Binder design against an OmpA/MotB domain protein

The target is an OmpA/MotB domain protein from Yersiniaceae, possibly just one domain of it, and the starting design is an 85-residue minibinder.

Target sequence: MAKFSREQIQQQINAHFVREGVEKGIALTLAMRGADHYCDSANATVISSIAHAKTFLKSTKRIKGAPDIKRNQGRARR

Starting design: SLESSIETILREGKFNPNGSDVFEQSNGGKTFRFNATTTKDGKTYPVRLYVSTSDGDIYIDASDLPDETERELRRMARRIVRYIQ

The binder's fourth strand pairs with a target strand, with binder Ile58, Ile60 and the following loop residue Ala62 making backbone hydrogen bonds to target Ile63, Lys61 and Ser59. The face of the binder's sheet lies against a target helix, where binder Phe23, Thr31, Tyr50 and Tyr59 cover a patch around target Thr29 and Met32. Salt bridges link binder Arg33 to target Asp36, binder Asp57 to target Arg62, and binder Asp61 to target Arg33. Both chains have an arginine at position 33.

All structures and changes in binding described here are computed, and none has been checked by experiment. Each step makes substitutions in the template, the best binder so far, and is compared with it.

1. Arg33→Trp, on the binder's second strand, ranks far lower than the starting design, which remains the template. The arginine pairs with target Asp36, despite lying near the like-charged target Arg6. Tryptophan cannot supply that salt bridge, a plausible cause of the drop, although the variant has no reliable pose to inspect.

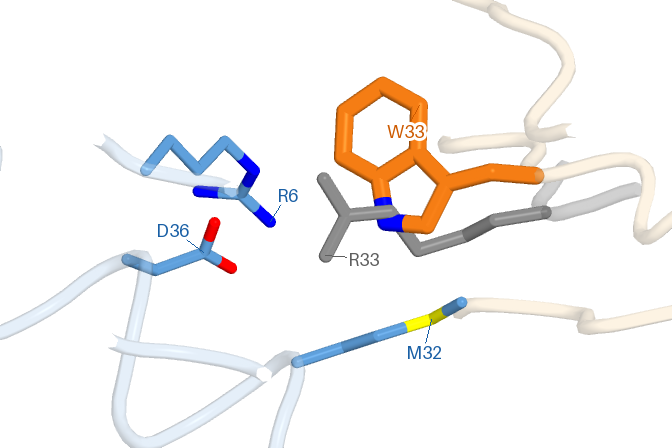
Arg33→Trp near target Arg6, Met32 and Asp36, with the old side chain gray, the new one orange and target residues blue. Dashes in these pictures mark polar contacts in a single prediction; the text goes by what most predictions agree on, which may be fewer bonds.

2. Ser4→Glu, Ile58→Thr and Asp61→Glu together rank higher and give a new template. Position 4, in the first helix, makes no lasting target contact, and Thr58 keeps the strand pairing. Glu61, one carbon longer than aspartate, retains the salt bridge to target Arg33 and now packs against that residue and target Phe56. Elsewhere, binder Arg74 and Ala77 reach target Ile63, while binder Asp57 loses a hydrogen bond to target Gly65. The longer acid is an appealing explanation, but it is not tested alone.

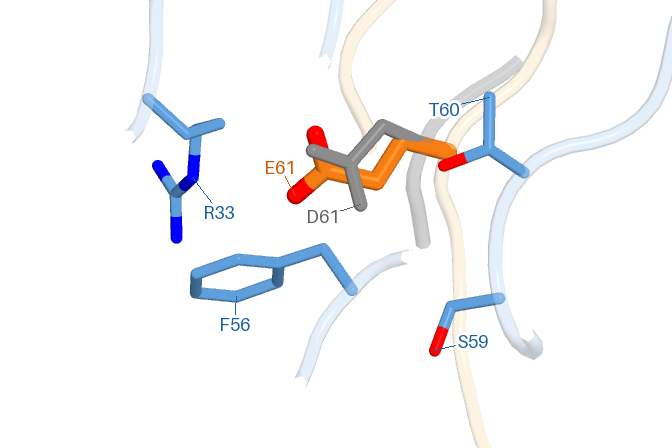
Asp61→Glu with target Arg33, Phe56, Ser59 and Thr60.

3. Phe23→Leu with Ile60→Val is disfavored by the calculation, and neither is kept. On the first strand, Leu23 still meets target Met32 but loses the ring's contact with target Arg6. Val60 preserves both the backbone bond to target Lys61 and the packing on target Ile63, with one carbon fewer. Either trim could loosen the fit.

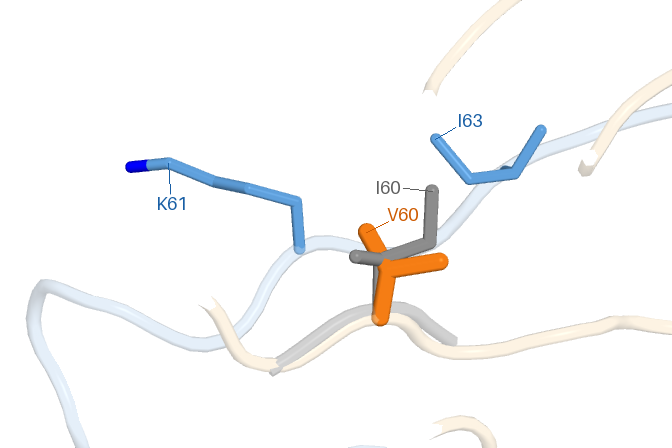
Ile60→Val beside target Lys61 and Ile63.

4. Phe23→Ile, Arg33→Trp and Arg74→Gln are predicted to weaken binding greatly, so the template stands. Ile23 and Trp33 both rest on target Met32, but the contact with target Arg6 and the salt bridge to target Asp36 are gone. Gln74, in the second helix, no longer packs on target Ile63. Given step 1, the tryptophan may account for much of the loss.

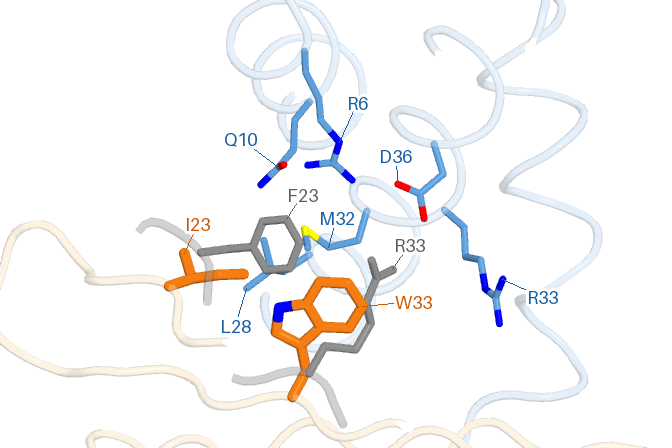
Phe23→Ile and Arg33→Trp among target Arg6, Gln10, Leu28, Met32, Arg33 and Asp36.

5. With Arg33→Leu and Ile60→Gln, the design is much less likely to bind, by the model, and is set aside. Leu33 finds no stable partner, so the bridge to target Asp36 is again missing. Gln60 holds the strand pairing but puts a polar amide against the hydrophobic target Ile63. Both could contribute.

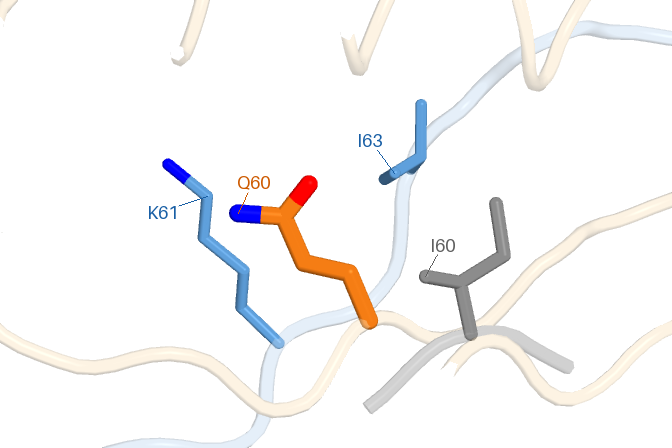
Ile60→Gln next to target Lys61 and Ile63.

6. Ile60→Leu, Ala77→Pro and Arg78→Ala rank far below the template and are dropped. The contacts explain little: Leu60 and Pro77 still pack on target Ile63, and position 78 only grazes the target before and after. Proline lacks a backbone amide hydrogen, so it may disturb the binder's second helix.

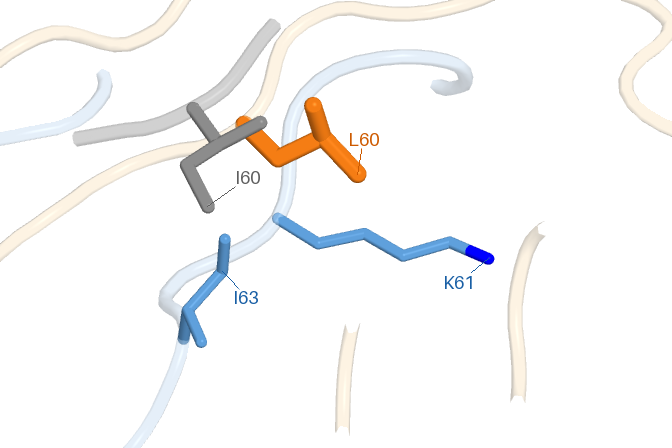
Ile60→Leu alongside target Lys61 and Ile63.

7. The calculation strongly disfavors Arg48→Asp with Tyr50→His, both on the third strand, and the template is unchanged. Asp48 replaces a like-charge approach to target Arg33 with a salt bridge, but gives up the arginine's packing there and its bridge to target Asp36. His50 still touches target Thr29 and Met32, with a smaller, more polar ring that may cover them less well. A new salt bridge does not guarantee a better design.

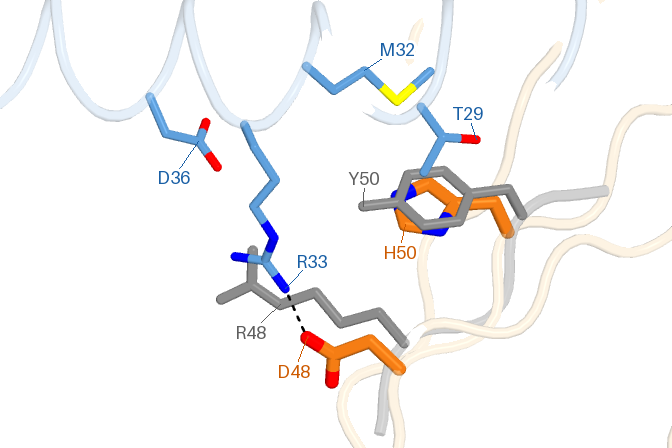
Tyr50→His and Arg48→Asp facing target Thr29, Met32, Arg33 and Asp36.

8. Phe23→Asp and Thr58→Leu are predicted to strengthen binding, and both enter the template. Asp23 keeps contact with target Met32, forms a salt bridge with target Arg6 and hydrogen-bonds to target Gln10. Leu58 adds hydrophobic packing on target Ile63 to its backbone bond, and binder Val81 replaces binder Arg74 against the same isoleucine. Both substitutions make chemical sense, and their effects cannot be separated here.

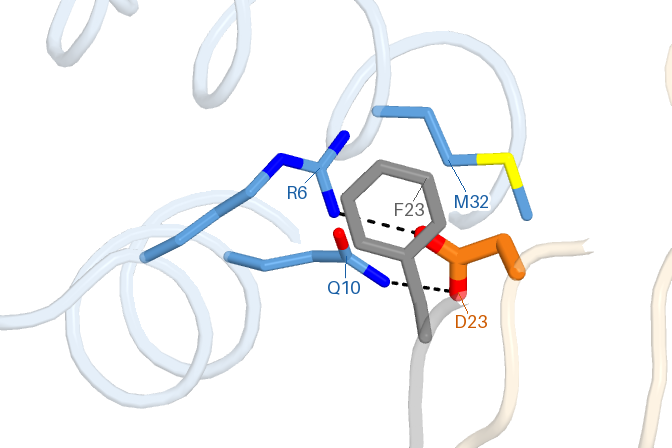
Asp23, substituted for phenylalanine, with target Arg6, Gln10 and Met32.

9. Asp23→Arg with Arg48→Ile ranks about level with the template and is not adopted. Arg23 trades the polar bonds to target Arg6 and Gln10 for packing against the like-charged target Arg6. Ile48 removes a positive charge near target Arg33 and hardly reaches it. Either the effects offset each other or neither position depends much on its charge.

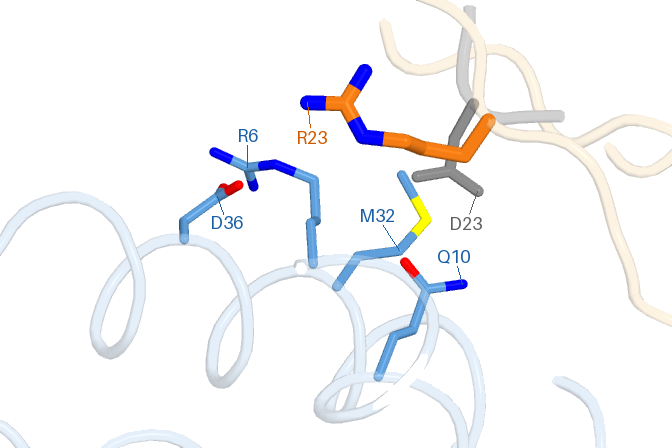
Asp23→Arg near target Arg6, Gln10, Met32 and Asp36.

10. Tyr50→Lys and Tyr59→Asp make binding far less likely, by the model, and are discarded. In the template, Tyr50 covers target Thr29 and Met32, while Tyr59 lies across target Gly25, Ile26, Thr29 and Arg62. The variant cannot be placed with confidence, presumably because charged side chains are poor replacements for broad rings at the center of the interface.

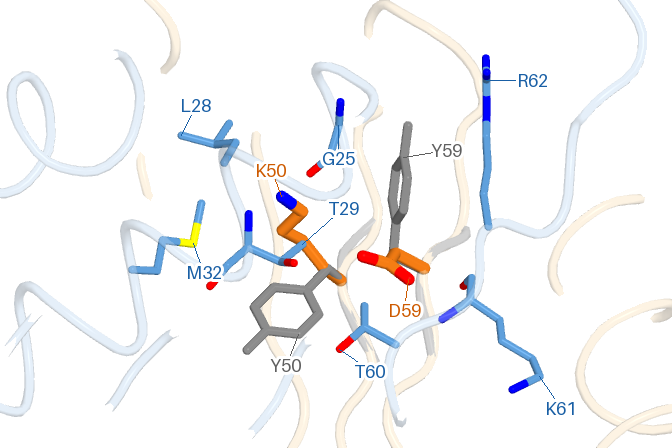
Tyr59→Asp and Tyr50→Lys, overlaid on the earlier design's pose, with target Gly25, Thr29, Met32 and Arg62.

11. Gln25→Asp and Val81→Ala rank much lower, leaving the template in place. Gln25, on the first strand, packs on target Leu28, and Val81, in the second helix, on target Ile63 and Gly65. Both shorter replacements only brush the target, so lost packing at either edge is a reasonable explanation.

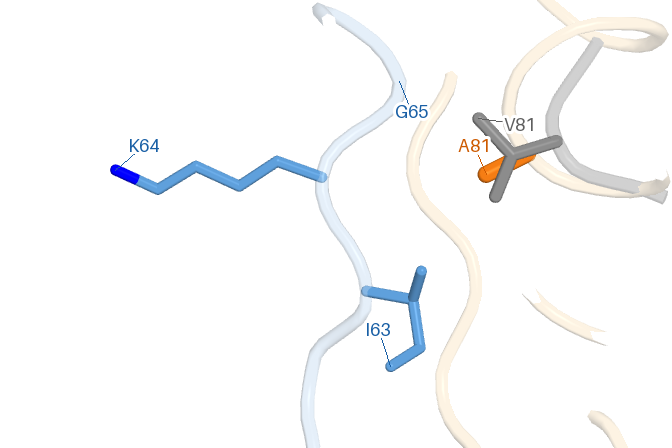
Val81→Ala near target Ile63, Lys64 and Gly65.

12. Thr31→Ile, on the second strand, leaves predicted binding essentially unchanged and is not carried forward. Isoleucine keeps the contact with target Met32 and also reaches target Leu28, while binder Asp23 loses its hydrogen bond to target Gln10. The position appears to accept either branched side chain.

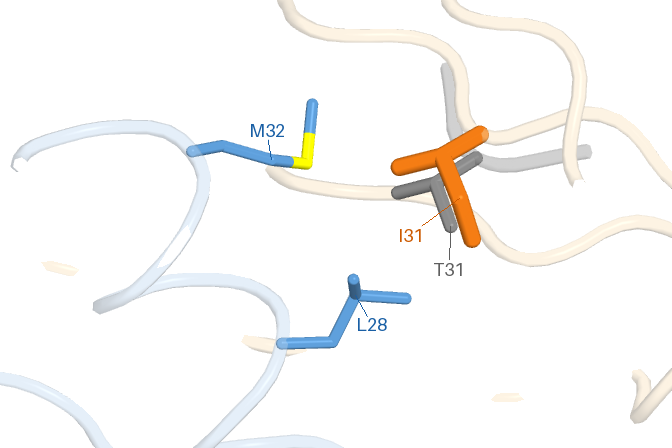
Thr31→Ile against target Leu28 and Met32.

13. Arg33→Gln, Tyr50→Phe and Glu61→Asp are heavily disfavored by the calculation, and the template stays. No dependable pose emerges. The substitutions look conservative, but they remove the charge that pairs with target Asp36, take the hydroxyl off the ring over target Thr29, and shorten the acid that reaches target Arg33 and Phe56. The lost charge fits the earlier results at binder position 33, though it is not isolated.

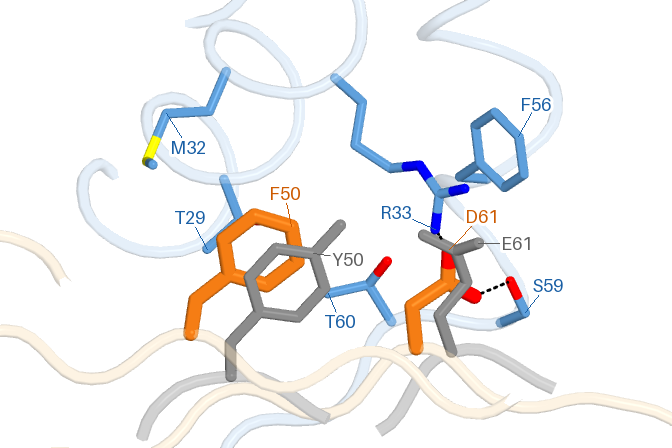
Glu61→Asp and Tyr50→Phe with target Thr29, Met32, Arg33 and Phe56.

14. Ala62→Arg with Ala77→His is predicted to weaken binding sharply and is not retained. Binder Arg62 keeps the loop's backbone bond to target Ser59. His77 touches target Lys64 as well as Ile63, but binder Val81 loses that isoleucine, and binder Asp23 loses its bridge to target Arg6. The bulkier histidine may shift the binder, although the added arginine could also matter.

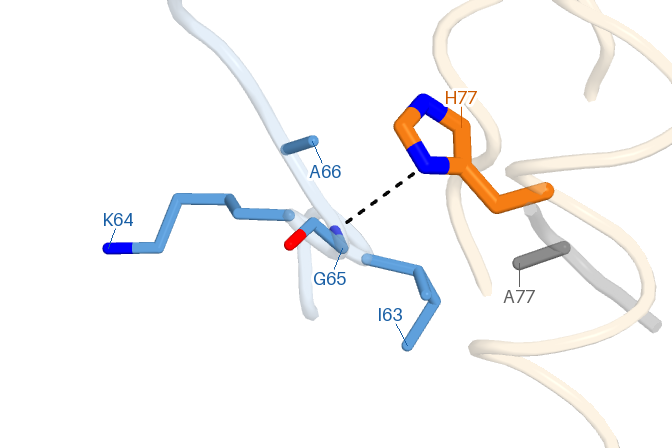
Ala77→His with target Ile63, Lys64, Gly65 and Ala66, the old binder overlaid on the new pose.

15. Asp23→Ala is favored by the calculation and becomes part of the template. Alanine gives up the bonds to target Arg6 and Gln10 and packs on target Leu28 and Met32. Binder Arg48 regains its packing on target Arg33, and binder Glu61 reaches target Thr60. This single substitution shows that the aspartate's polar bonds are dispensable in the model. A methyl group may simply sit more comfortably than a carboxylate beside these hydrophobic residues.

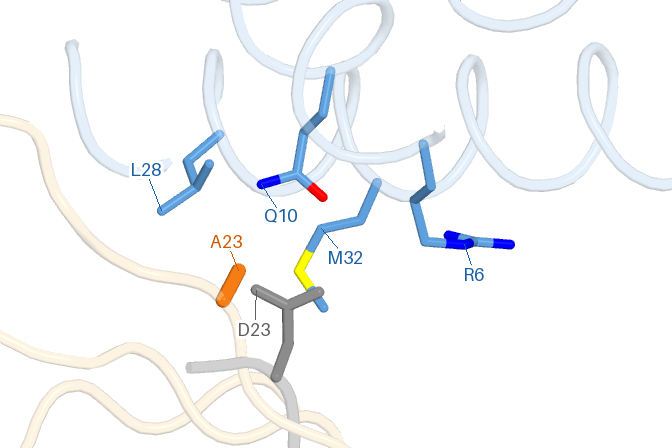
Asp23→Ala among target Arg6, Gln10, Leu28 and Met32.

16. Arg78→Asn ranks about the same, so the arginine stays. Neither side chain makes a persistent target contact from this position in the second helix, which is consistent with the neutral result.

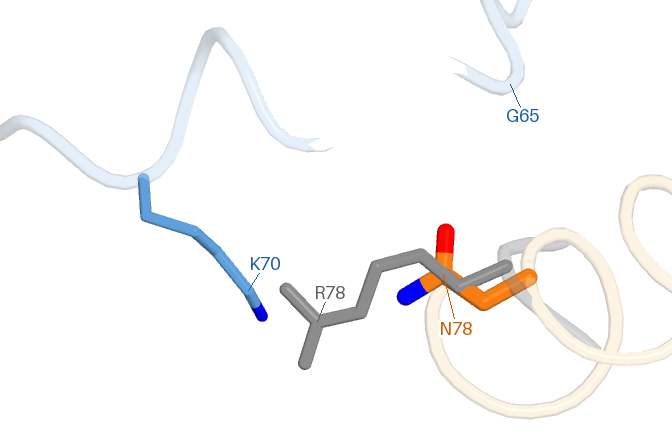
Arg78→Asn with target Gly65 and Lys70.

17. Glu24→Arg and Glu61→Phe rank far lower, and neither is taken up. The variant has no trustworthy pose. In the template, Glu24 on the first strand only skims target Leu28, whereas Glu61 bridges to target Arg33 and packs on target Phe56 and Thr60. Losing that bridge is the likelier cause, though the pair also makes the binder more positive toward a target rich in basic residues.

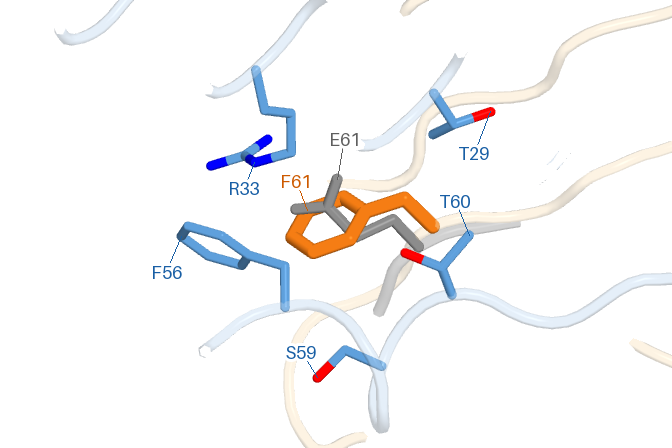
Glu61→Phe with target Thr29, Arg33, Phe56, Ser59 and Thr60.

The best design overall is the template from step 15. It carries Ser4→Glu, Phe23→Ala, Ile58→Leu and Asp61→Glu, ranks far higher than the start, and has a confidently predicted interface.

Final design: SLEESIETILREGKFNPNGSDVAEQSNGGKTFRFNATTTKDGKTYPVRLYVSTSDGDLYIEASDLPDETERELRRMARRIVRYIQ

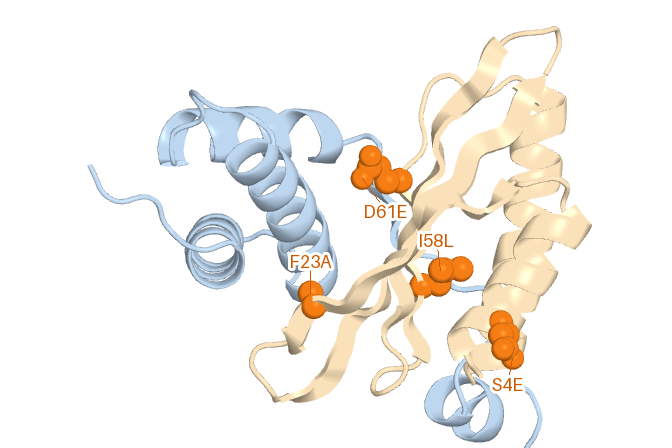
The final complex, with the target pale blue, the binder pale orange and side chains that differ from the start as orange spheres.

The predictions favor a binder that pairs its fourth strand with target residues 59 to 63 and surrounds target Ile63 with hydrophobic side chains, here Leu58, Ile60 and Val81. Over the target helix, they favor keeping binder Tyr50 and Tyr59 on the patch around target Thr29, with a small nonpolar Ala23 beside target Leu28 and Met32. Two charges appear to anchor this face: binder Arg33 against target Asp36, and binder Glu61 against target Arg33. Binder positions 31 and 78 tolerate the alternatives tried.

The clearest thing to avoid is replacing binder Arg33, since every design that does so ranks far lower. Other warnings come only from combined substitutions and are less certain: charges in place of the central tyrosines, changes to Ile60, proline or histidine at 77, shortening Gln25 or Val81, and removing the acid at 61. For this target, the predictions favor close nonpolar packing and a few well-placed charges over simply adding polar bonds.